# Shaping a minibinder against a PqqD family protein

The target was a PqqD family protein from Eubacteriales, possibly a single domain of it: MKVKSGLMLREIAGEWVVVPLGARVVELNGIITLTESGAFLWRLLEKGAEENELTAALLKEYDIDEATARSDIGRFLDTIRQNSLCEAEVAKEAGEVK

The starting design was a minibinder of 71 residues: SSQAEEFLEGLQYVFDTAKEQGKKSPVPFVIIPGSEEAKKLLKFFAEALKEPEDEEEQERALDEAVEKLLN

Backbone model:
């Protein structure tokens, strides 16, 4: 999964905020905030990362168990998908229906 | 008009809302819906970023605009 372009991660007044640009402003109709750990995951998704990669990175960086990490990553990614914040994945629709 | 006051009110609302939702998850991802306060922030960001064409310039313009309002 990779997050769409036009979603700018910035630290504003000590908080992490994702600022929508261009078409993302209308699509999102809102503002995204992240904790430090959320910003950590978001930066990985800017480069592209799979769920297992995010889970491994989260376990390495934070002291939590794997089941909790997988649950939280799953919810994080589901929120991204439900709000159309990710680019089309290779296995996802691929822009064609036959 | 008191753009700085509106910006700070919207910012405070967004951060307070995020803090409340963040208590429910160790990795919070908070979408602040298009409330009146959130719309003020979105409008401010859109205006600050409409002129720059380059992403690097947009980041700099956003940081500058925020500093202007907070000072």
């Amino acid at each position: 999964m990779k997050v769409k372009s036009g979603l700018m991660l910035r630290e504003i007044a000590g908080e992490w905020v994702v600022v929508p640009l261009g078409a993302r402003v209308v699509e999102l109709n809102g503002i995204i905030t992240l904790t430090e750990s959320g910003a950590f995951l978001w930066r990985l998704l800017e480069k592209g990362a799979e769920e297992n990669e995010l889970t491994a990175a989260l376990l390495k960086e934070y002291d939590i168990d794997e089941a909790t990490a997988r649950s939280d990553i799953g919810r994080f990614l589901d929120t991204i998908r439900q709000n159309s914040l990710c680019e089309a994945e290779v296995a996802k629709e691929a822009g064609e229906v036959k | 008009s008191s753009q700085a006051e509106e910006f700070l009110e919207g910012l405070q609302y967004v951060f307070d809302t995020a803090k409340e939702q963040g208590k429910k998850s160790p990795v919070p991802f908070v979408i602040i819906p298009g409330s009146e306060e959130a719309k003020k922030l979105l409008k401010f960001f859109a205006e600050a970023l409409k002129e720059p064409e380059d992403e690097e310039e947009q980041e700099r313009a956003l940081d500058e605009a925020v500093e202007k309002l907070l000072n």

The site on the target combined strands, helices and loops. One stretch, from M8 to L21, mixed hydrophobic side chains with the charged R10 and E15. Another formed a strand from G30 to L34, flanked by the loop residues N29 and T35. The target's helices contributed W42, D72, R75, F76, T79 and N83, among others. The binder had three helices and one strand.

All structures and binding outcomes here were computed, and none was checked by experiment. In each trial, a script made one or two replacements in the running best, which at first was the starting design. That design could not be placed on the target with confidence.

## The binder's first two helices and the segment between them

Trial 1 changed S to L at position 25, in a binder loop, and the binder ended up with about the same predicted binding. A small polar side chain became a larger hydrophobic one, but neither version had a reliable pose from which to read contacts. The starting design stayed in place.

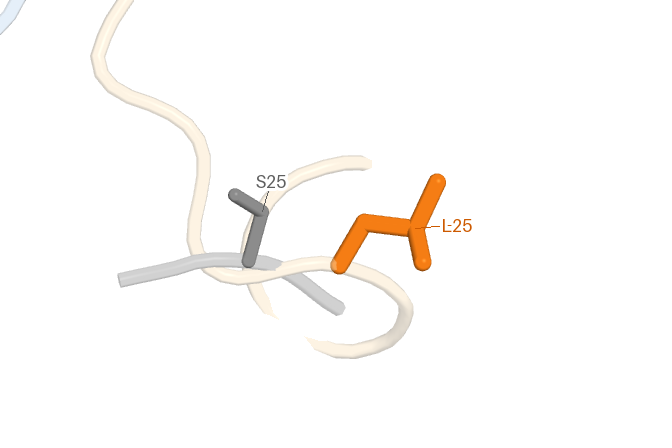
S to L at position 25, with the old binder laid onto the new pose, the old side chain gray and the new one orange; target residues, blue in close-ups, were too distant to be drawn. Throughout, dashed lines are the polar contacts of just the one model drawn; the description keeps to bonds found in a majority of the models.

Trial 2 changed L to V at position 42, in the binder's second helix. On this prediction, the replacement would make binding little different. Valine is shorter than leucine and generally less comfortable in a helix, but with the docking still uncertain, neither property could be tied to the interface. L42 stayed.

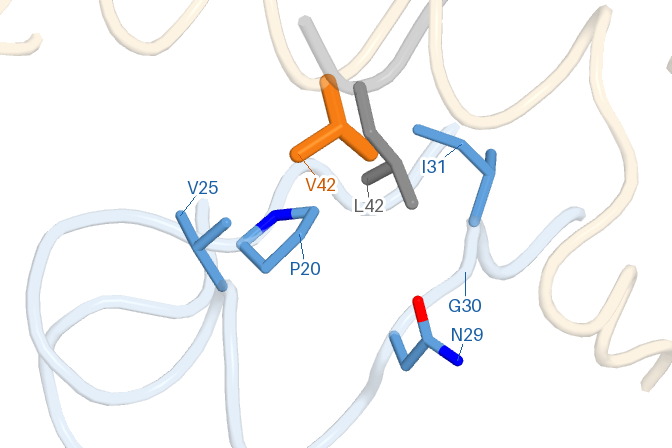
L to V at position 42, with target P20, V25, N29, G30 and I31.

Trial 3 combined F to L at position 15, in the first helix, with K to R at position 39, in the second. Taken together, they appeared neutral for predicted binding. One removed an aromatic ring and the other exchanged one positive group for another. No dependable pose emerged, and neither was kept.

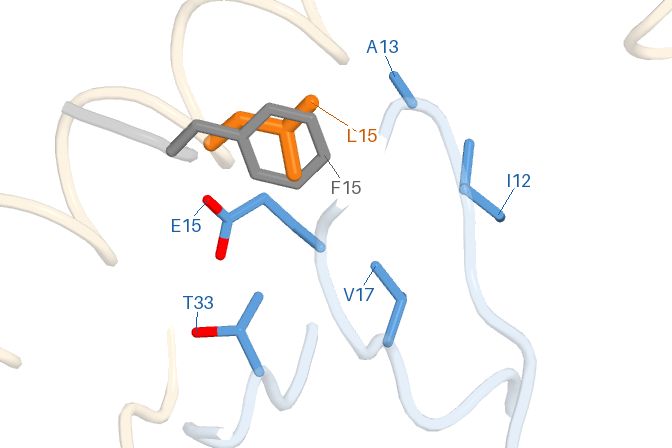
F to L at position 15, with target I12, A13, E15, V17 and T33.

As for trial 4, F to Y at position 15, the binder was predicted to bind about as well as before. Tyrosine kept the ring and added a hydroxyl capable of hydrogen bonding, but the placement was too uncertain to identify a partner for it. The replacement was dropped.

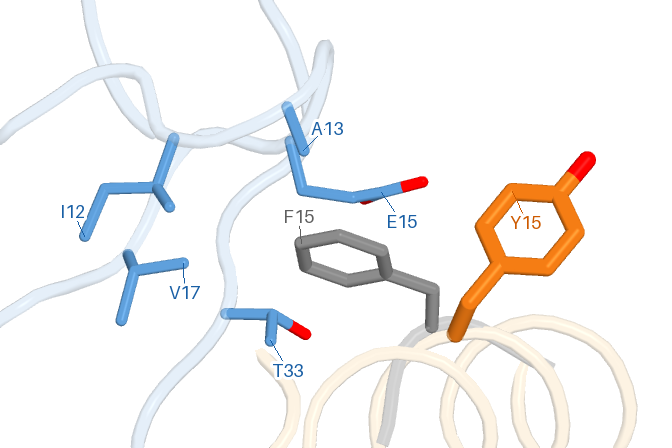
F to Y at position 15, with target I12, A13, E15, V17 and T33.

Trial 5 paired F to Y at position 15 with F to Q at position 29. On this prediction, the pair would leave binding much as it was. Glutamine put a polar amide on the binder's strand in place of a hydrophobic ring. The complex remained unresolved, and both replacements were set aside.

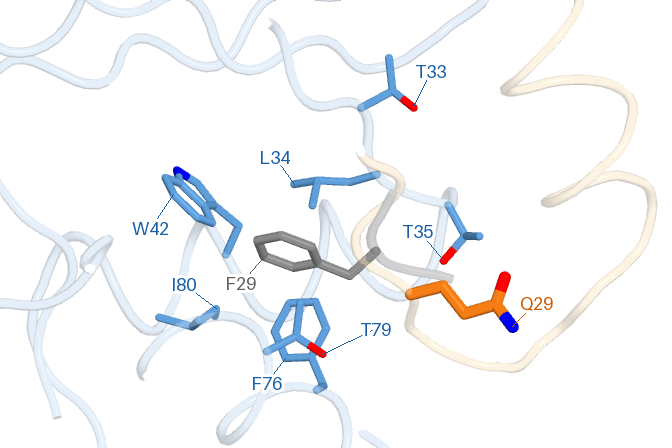
F to Q at position 29, with target L34, W42, F76, T79 and I80 among the residues drawn.

Trial 6 changed only F to L at position 15. Taken on its own, this replacement appeared neutral in the modelled binding, and it was not kept. There was again no trustworthy pose, so the tie said little about what this helix position would need in a docked binder.

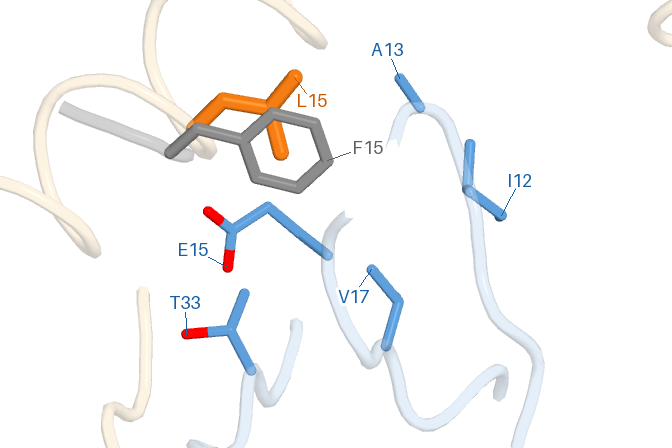
F to L at position 15, shown near target I12, A13, E15, V17 and T33.

With trial 7, L to V at position 49, the binder ended up binding better in the prediction. It now had a confident pose, in which V49, on the second helix, rested against target L21. The shorter side chain may have fitted more easily beside that loop leucine, although there was no reliable earlier pose for comparison. This design became the running best.

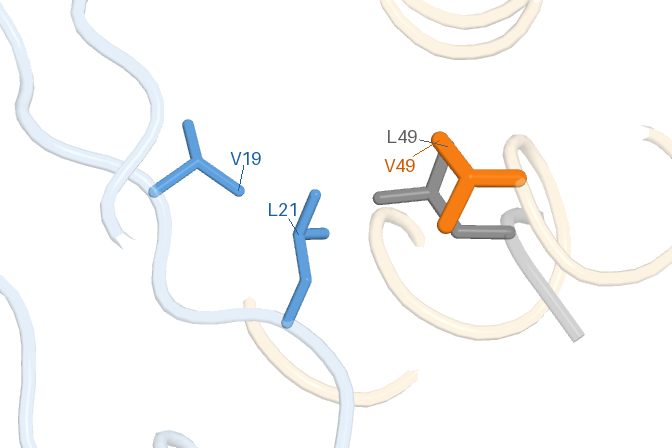
L to V at position 49, with target V19 and L21.

## The side chains of the binder's strand

Trial 8 changed I to V at position 31. On this prediction, binding would be about the same. The binder's isoleucine had packed against target N83, whereas valine, one carbon smaller, only grazed target L28, I31, I32 and N83. Binder V49 also lost its contact with target L21. The looser packing carried no clear cost, but it brought no gain either, and isoleucine stayed.

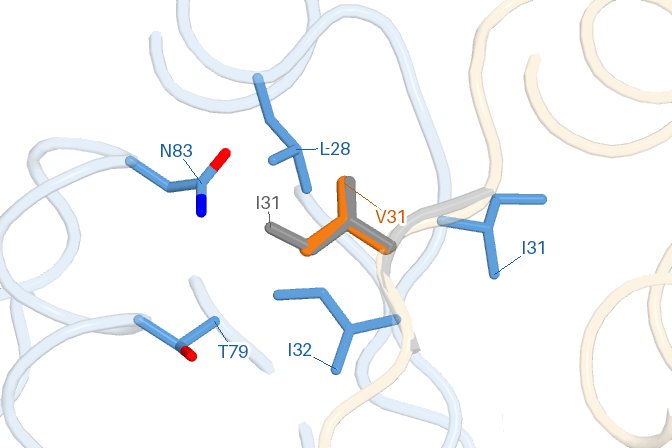
I to V at position 31, with target L28, I31, I32, T79 and N83.

Trial 9 changed F to I at position 29, which on its own appeared to favor predicted binding. Phenylalanine had reached target I32, L34, W42, F76, T79, I80 and L85, a largely hydrophobic pocket between strand and helices. Isoleucine kept only target I32, L34, F76 and T79, but its neighbors gained contacts. The backbone of binder P26 hydrogen bonded to target R75, binder V27 packed against the same arginine, and binder I31 met target I32. Binder V49 lost its packing with target L21.

One reading is that the bulky ring had held the strand slightly out of position, while a compact hydrophobic side chain let the surrounding segment settle. I29 joined V49 in the running best.

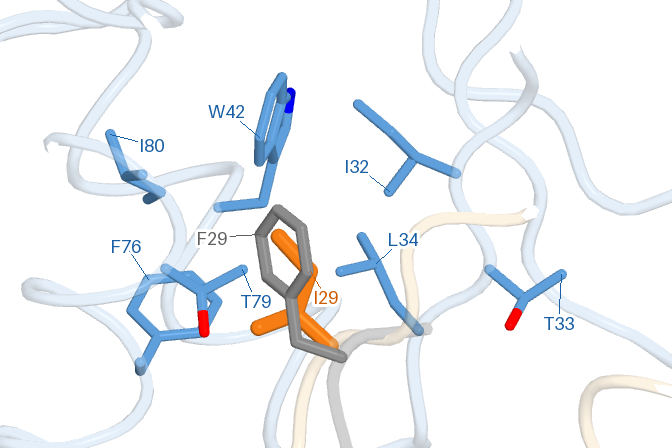
F to I at position 29, with target I32, T33, L34, W42, F76, T79 and I80.

## The binder's helices and the loop after its strand

As for trial 10, G to A at position 34 with Q to K at position 58, the binder ended up with better predicted binding. In the loop, binder G34 had formed a backbone hydrogen bond with the backbone of target N29. Alanine preserved that bond and added packing against N29. On the third helix, lysine merely brushed target M8 and L21, as glutamine had. Contacts between binder L42 and target G30, and between binder L62 and target V19, were lost.

Alanine's added methyl and lower flexibility offered a plausible explanation, but neither replacement was tried alone, so neither could take the credit. Both were carried forward.

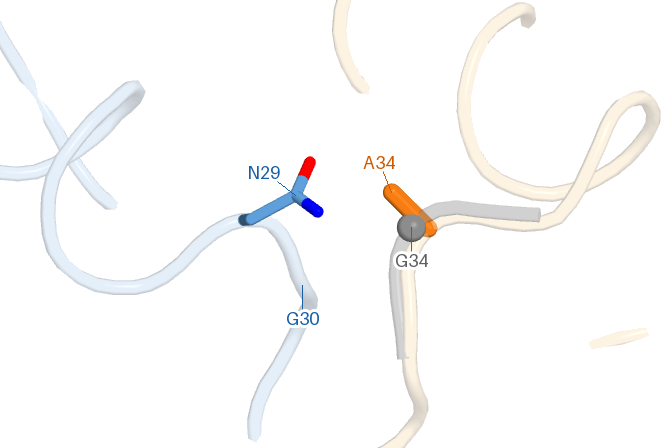
G to A at position 34, with target N29 and G30.

Trial 11 changed F to V at position 15. On this prediction, the replacement would make binding weaker. The ring had lain against target E15 and V17, and valine reached only E15. On the third helix, binder E59 and L62 lost their packing with target R10, as did binder L70 with target A13, although binder V49 and L62 regained target L21 and V19, respectively.

Valine was probably too short to cover this part of the target's strands. Leucine and tyrosine had made no clear difference here, but only in designs without a settled pose. The running best kept F15.

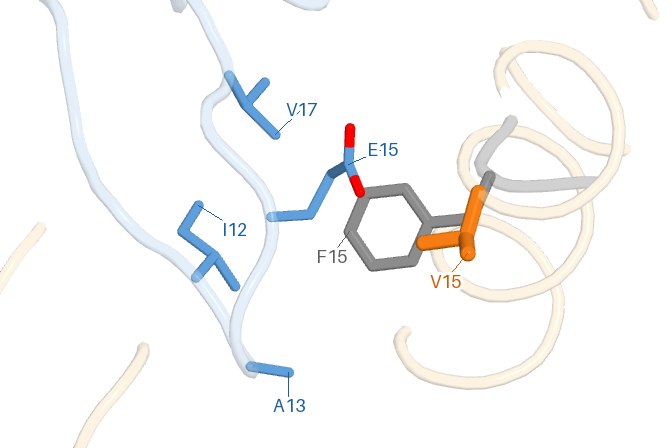
F to V at position 15, with target I12, A13, E15 and V17.

Trial 12 combined G to K at position 22 with E to A at position 59. Taken together, they appeared to favor binding in the model. Glycine, in the first helix, had made no consistent contact, whereas lysine lay against target T35. On the third helix, alanine gave up glutamate's salt bridge to target R10 but still packed against target M8 and R10. Elsewhere, the backbone of binder V30 gained a hydrogen bond to target T33, binder F45 met target V17, and binder E55 met target M8.

Lysine and alanine both suit helices, and target R10 had a salt bridge with binder D63 in this design, which may have made E59 dispensable. The two effects could not be separated, and both replacements entered the running best.

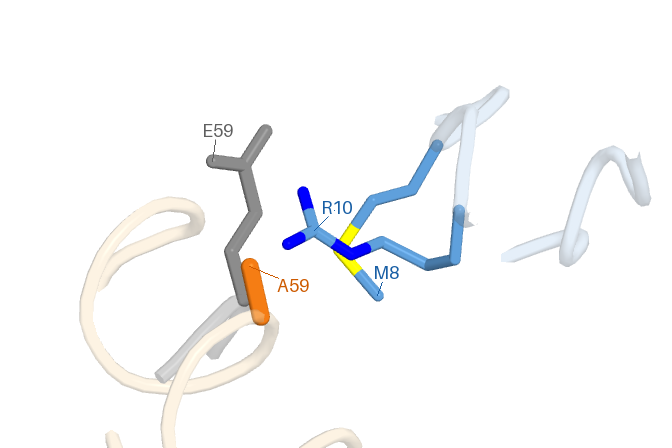
E to A at position 59, with target M8 and R10.

## Along the target's strand from G30 to L34

With trial 13, A to L at position 38, the binder ended up with worse predicted binding. Alanine, on the second helix, had scarcely reached target I31, while leucine packed against target G30 and I31. Binder I32 also gained packing with target I31, but binder L41 and L42 lost theirs, and binder V30 lost a hydrogen bond to target T33. The larger side chain seemed to win its contacts by displacing its neighbors. A38 was retained.

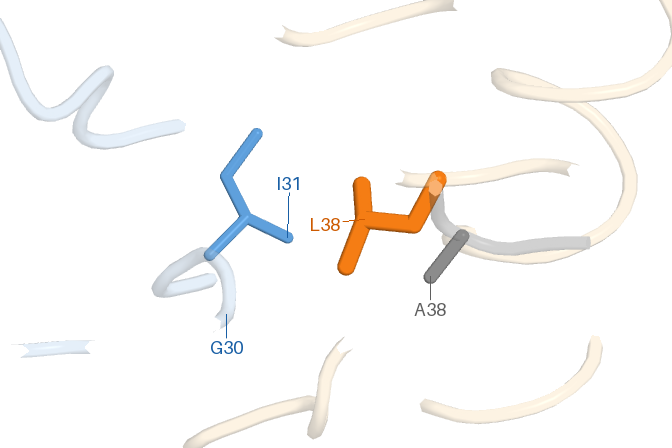
A to L at position 38, with target G30 and I31.

Trial 14 changed I to L at position 32, in the binder's strand. On this prediction, binding would be far weaker. Both residues made the same backbone hydrogen bond with target I31, so the local contacts did not explain the drop. Farther away, binder L11 lost target I12, binder I31 lost target L28, and binder V30 lost a hydrogen bond to target T33, while binder V66 gained packing with target I12.

Isoleucine branches next to the backbone and favors strands more than leucine does, so it may have helped hold this segment in shape. The replacement was rejected.

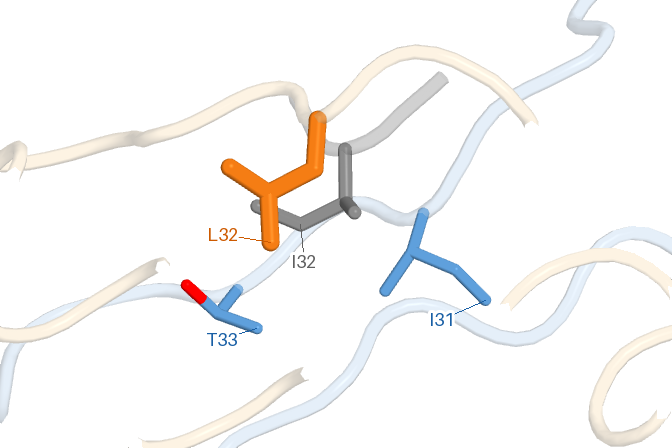
I to L at position 32, with target I31 and T33.

Trial 15 changed I to S at position 29. Taken on its own, this appeared to disfavor predicted binding strongly. Isoleucine had touched target I32, L34, F76 and T79, and serine kept only F76. Binder P28 lost its packing with target D72, binder E55 lost target M8, and binder V30 lost a hydrogen bond to target T33. A new salt bridge between binder K22 and target E15 did not compensate.

A small polar residue probably left the hydrophobic pocket underfilled. Since isoleucine had also outperformed phenylalanine, the pocket seemed to prefer a medium-sized hydrophobic side chain; the earlier glutamine variant, lacking a reliable pose, offered no test of this. I29 stayed.

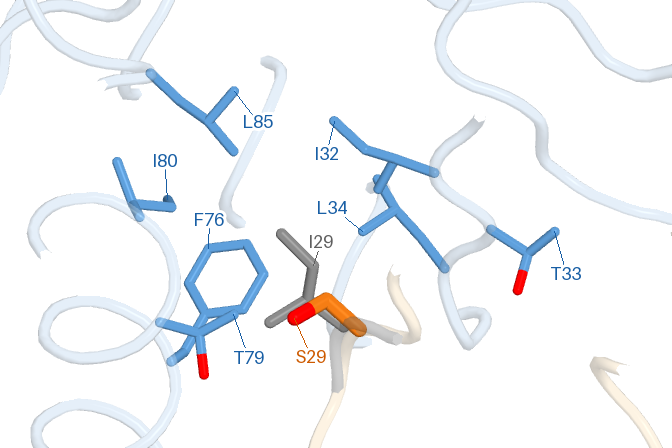
I to S at position 29, with target I32, T33, L34, F76, T79, I80 and L85.

## Around target E15, T35 and M8

As for trial 16, K to R at position 19, the binder was expected to bind about as well as before. Lysine, on the first helix, had no stable partner on the target, while arginine formed a salt bridge with target E15. Such pairs often yield little at a protein surface, where water competes for both charges, and that may have applied here. The running best kept K19.

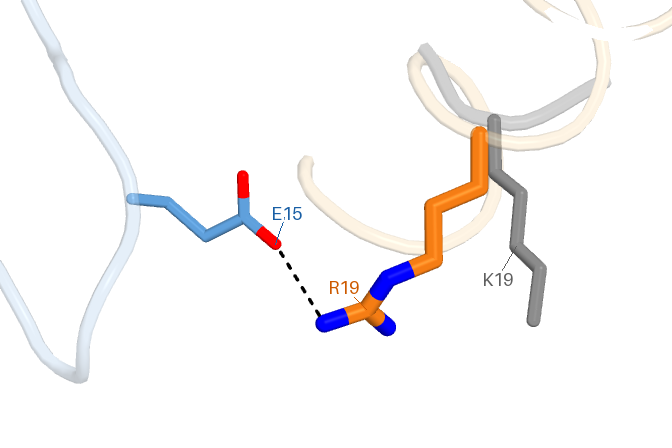
K to R at position 19, with target E15.

Trial 17 combined P to G at position 28 with V to T at position 30. On this prediction, the pair would weaken binding. In the loop, glycine kept proline's backbone pairing with target T35 and added a hydrogen bond to it, but lost the packing against target D72 and F76. In the strand, threonine kept the backbone pairing with target T33 but lost valine's additional hydrogen bond to that residue.

The backbone of binder P26 gained hydrogen bonds to target T35 and S37, and binder K22 formed a salt bridge with target E15. Meanwhile, binder L11, V27 and I31 lost their packing with target I12, R75 and L28, respectively. The new polar contacts apparently did not repay the lost packing and a more flexible loop, though either replacement could have been responsible. Neither was kept.

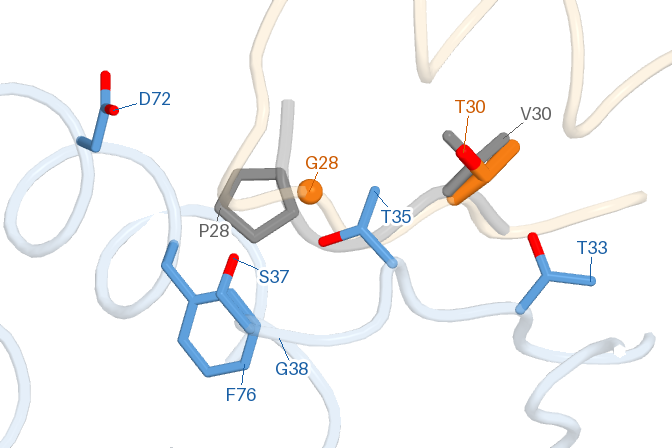
P to G at position 28 and V to T at position 30, with target T33, T35, S37, G38, D72 and F76.

Trial 18 paired K to E at position 22 with L to V at position 42. Together, they appeared to disfavor binding in the model. Glutamate only skimmed target T35, where lysine had packed, and valine kept target I31 but no longer reached target P20. Binder I32 and F45 gained packing with target I31, while binder I31 lost target L28 and binder V30 lost a hydrogen bond to target T33.

Shorter side chains, or a negative charge in the vicinity of target E15, could have explained the decline. The valine had been tried alone only before there was a pose, so the cause remained open. Both replacements were discarded.

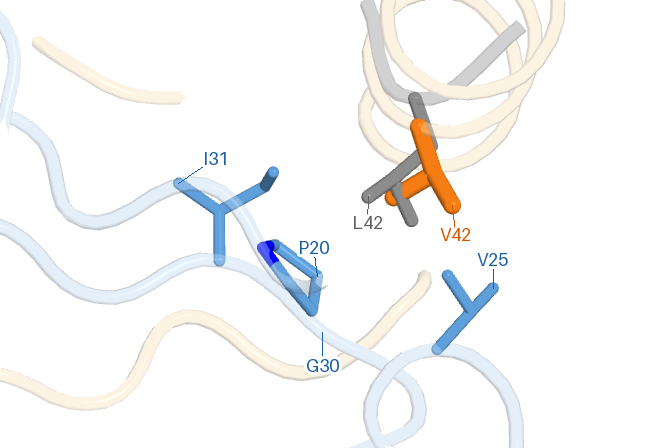
L to V at position 42, with target P20, V25, G30 and I31.

With trial 19, E to I at position 55, the binder ended up with about the same computed binding. Both side chains, on the third helix, packed against target M8 and L21. The carbon portion of glutamate may already have supplied what this patch could use, and E55 stayed.

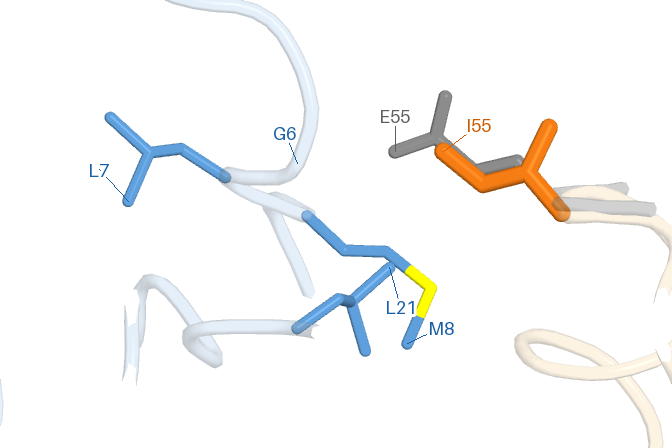
E to I at position 55, with target G6, L7, M8 and L21.

## The whole interface

The overall best was the design from trial 12, with far better predicted binding than the start and a confidently modelled interface. It carried G to K at position 22, F to I at position 29, G to A at position 34, L to V at position 49, Q to K at position 58 and E to A at position 59.

Its sequence was: SSQAEEFLEGLQYVFDTAKEQKKKSPVPIVIIPASEEAKKLLKFFAEAVKEPEDEEEKARALDEAVEKLLN

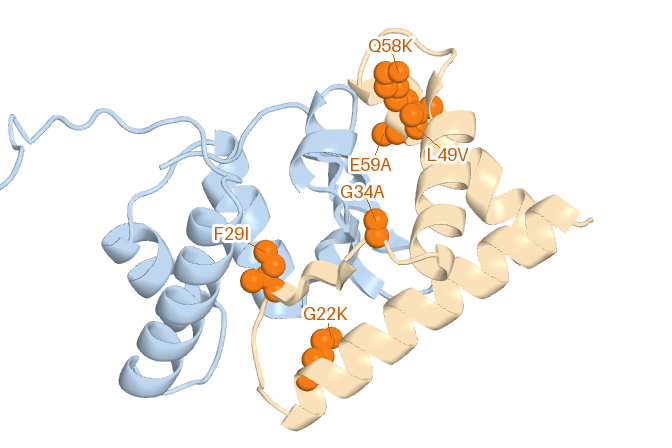
The final complex, with the target pale blue, the binder pale orange and the side chains that differ from the start as orange spheres.

For this target, the predictions favored a binder that paired its backbone along the target's strand, with binder P28, V30, I32 and A34 hydrogen bonded to target T35, T33, I31 and N29, respectively. The clearest side-chain preferences lay in that segment: a medium-sized hydrophobic residue, isoleucine, at position 29 against target I32, L34, F76 and T79, and a strand-forming isoleucine at position 32. Position 31 accepted isoleucine or valine.

Around the strand, the predictions favored mostly hydrophobic packing from the helices. Binder F15 lay against target E15 and V17, binder L41 and L42 against target I31, and binder F45 against target I12, V17 and V19. Valine was preferred to leucine at position 49, beside target L21, and a small residue suited position 38. The third helix covered target M8 and R10, with binder D63 supplying a salt bridge to the arginine. Binder A34 with K58, and K22 with A59, were supported only as pairs.

The predictions argued most strongly against serine at binder position 29 and leucine at 32. They also disfavored shrinking position 15 to valine, enlarging 38 to leucine, and the binder combinations G28 with T30 and E22 with V42. An added salt bridge to target E15 never came with a gain. What they favored was side chains sized to fit while leaving the strand pairing and the neighboring packing intact.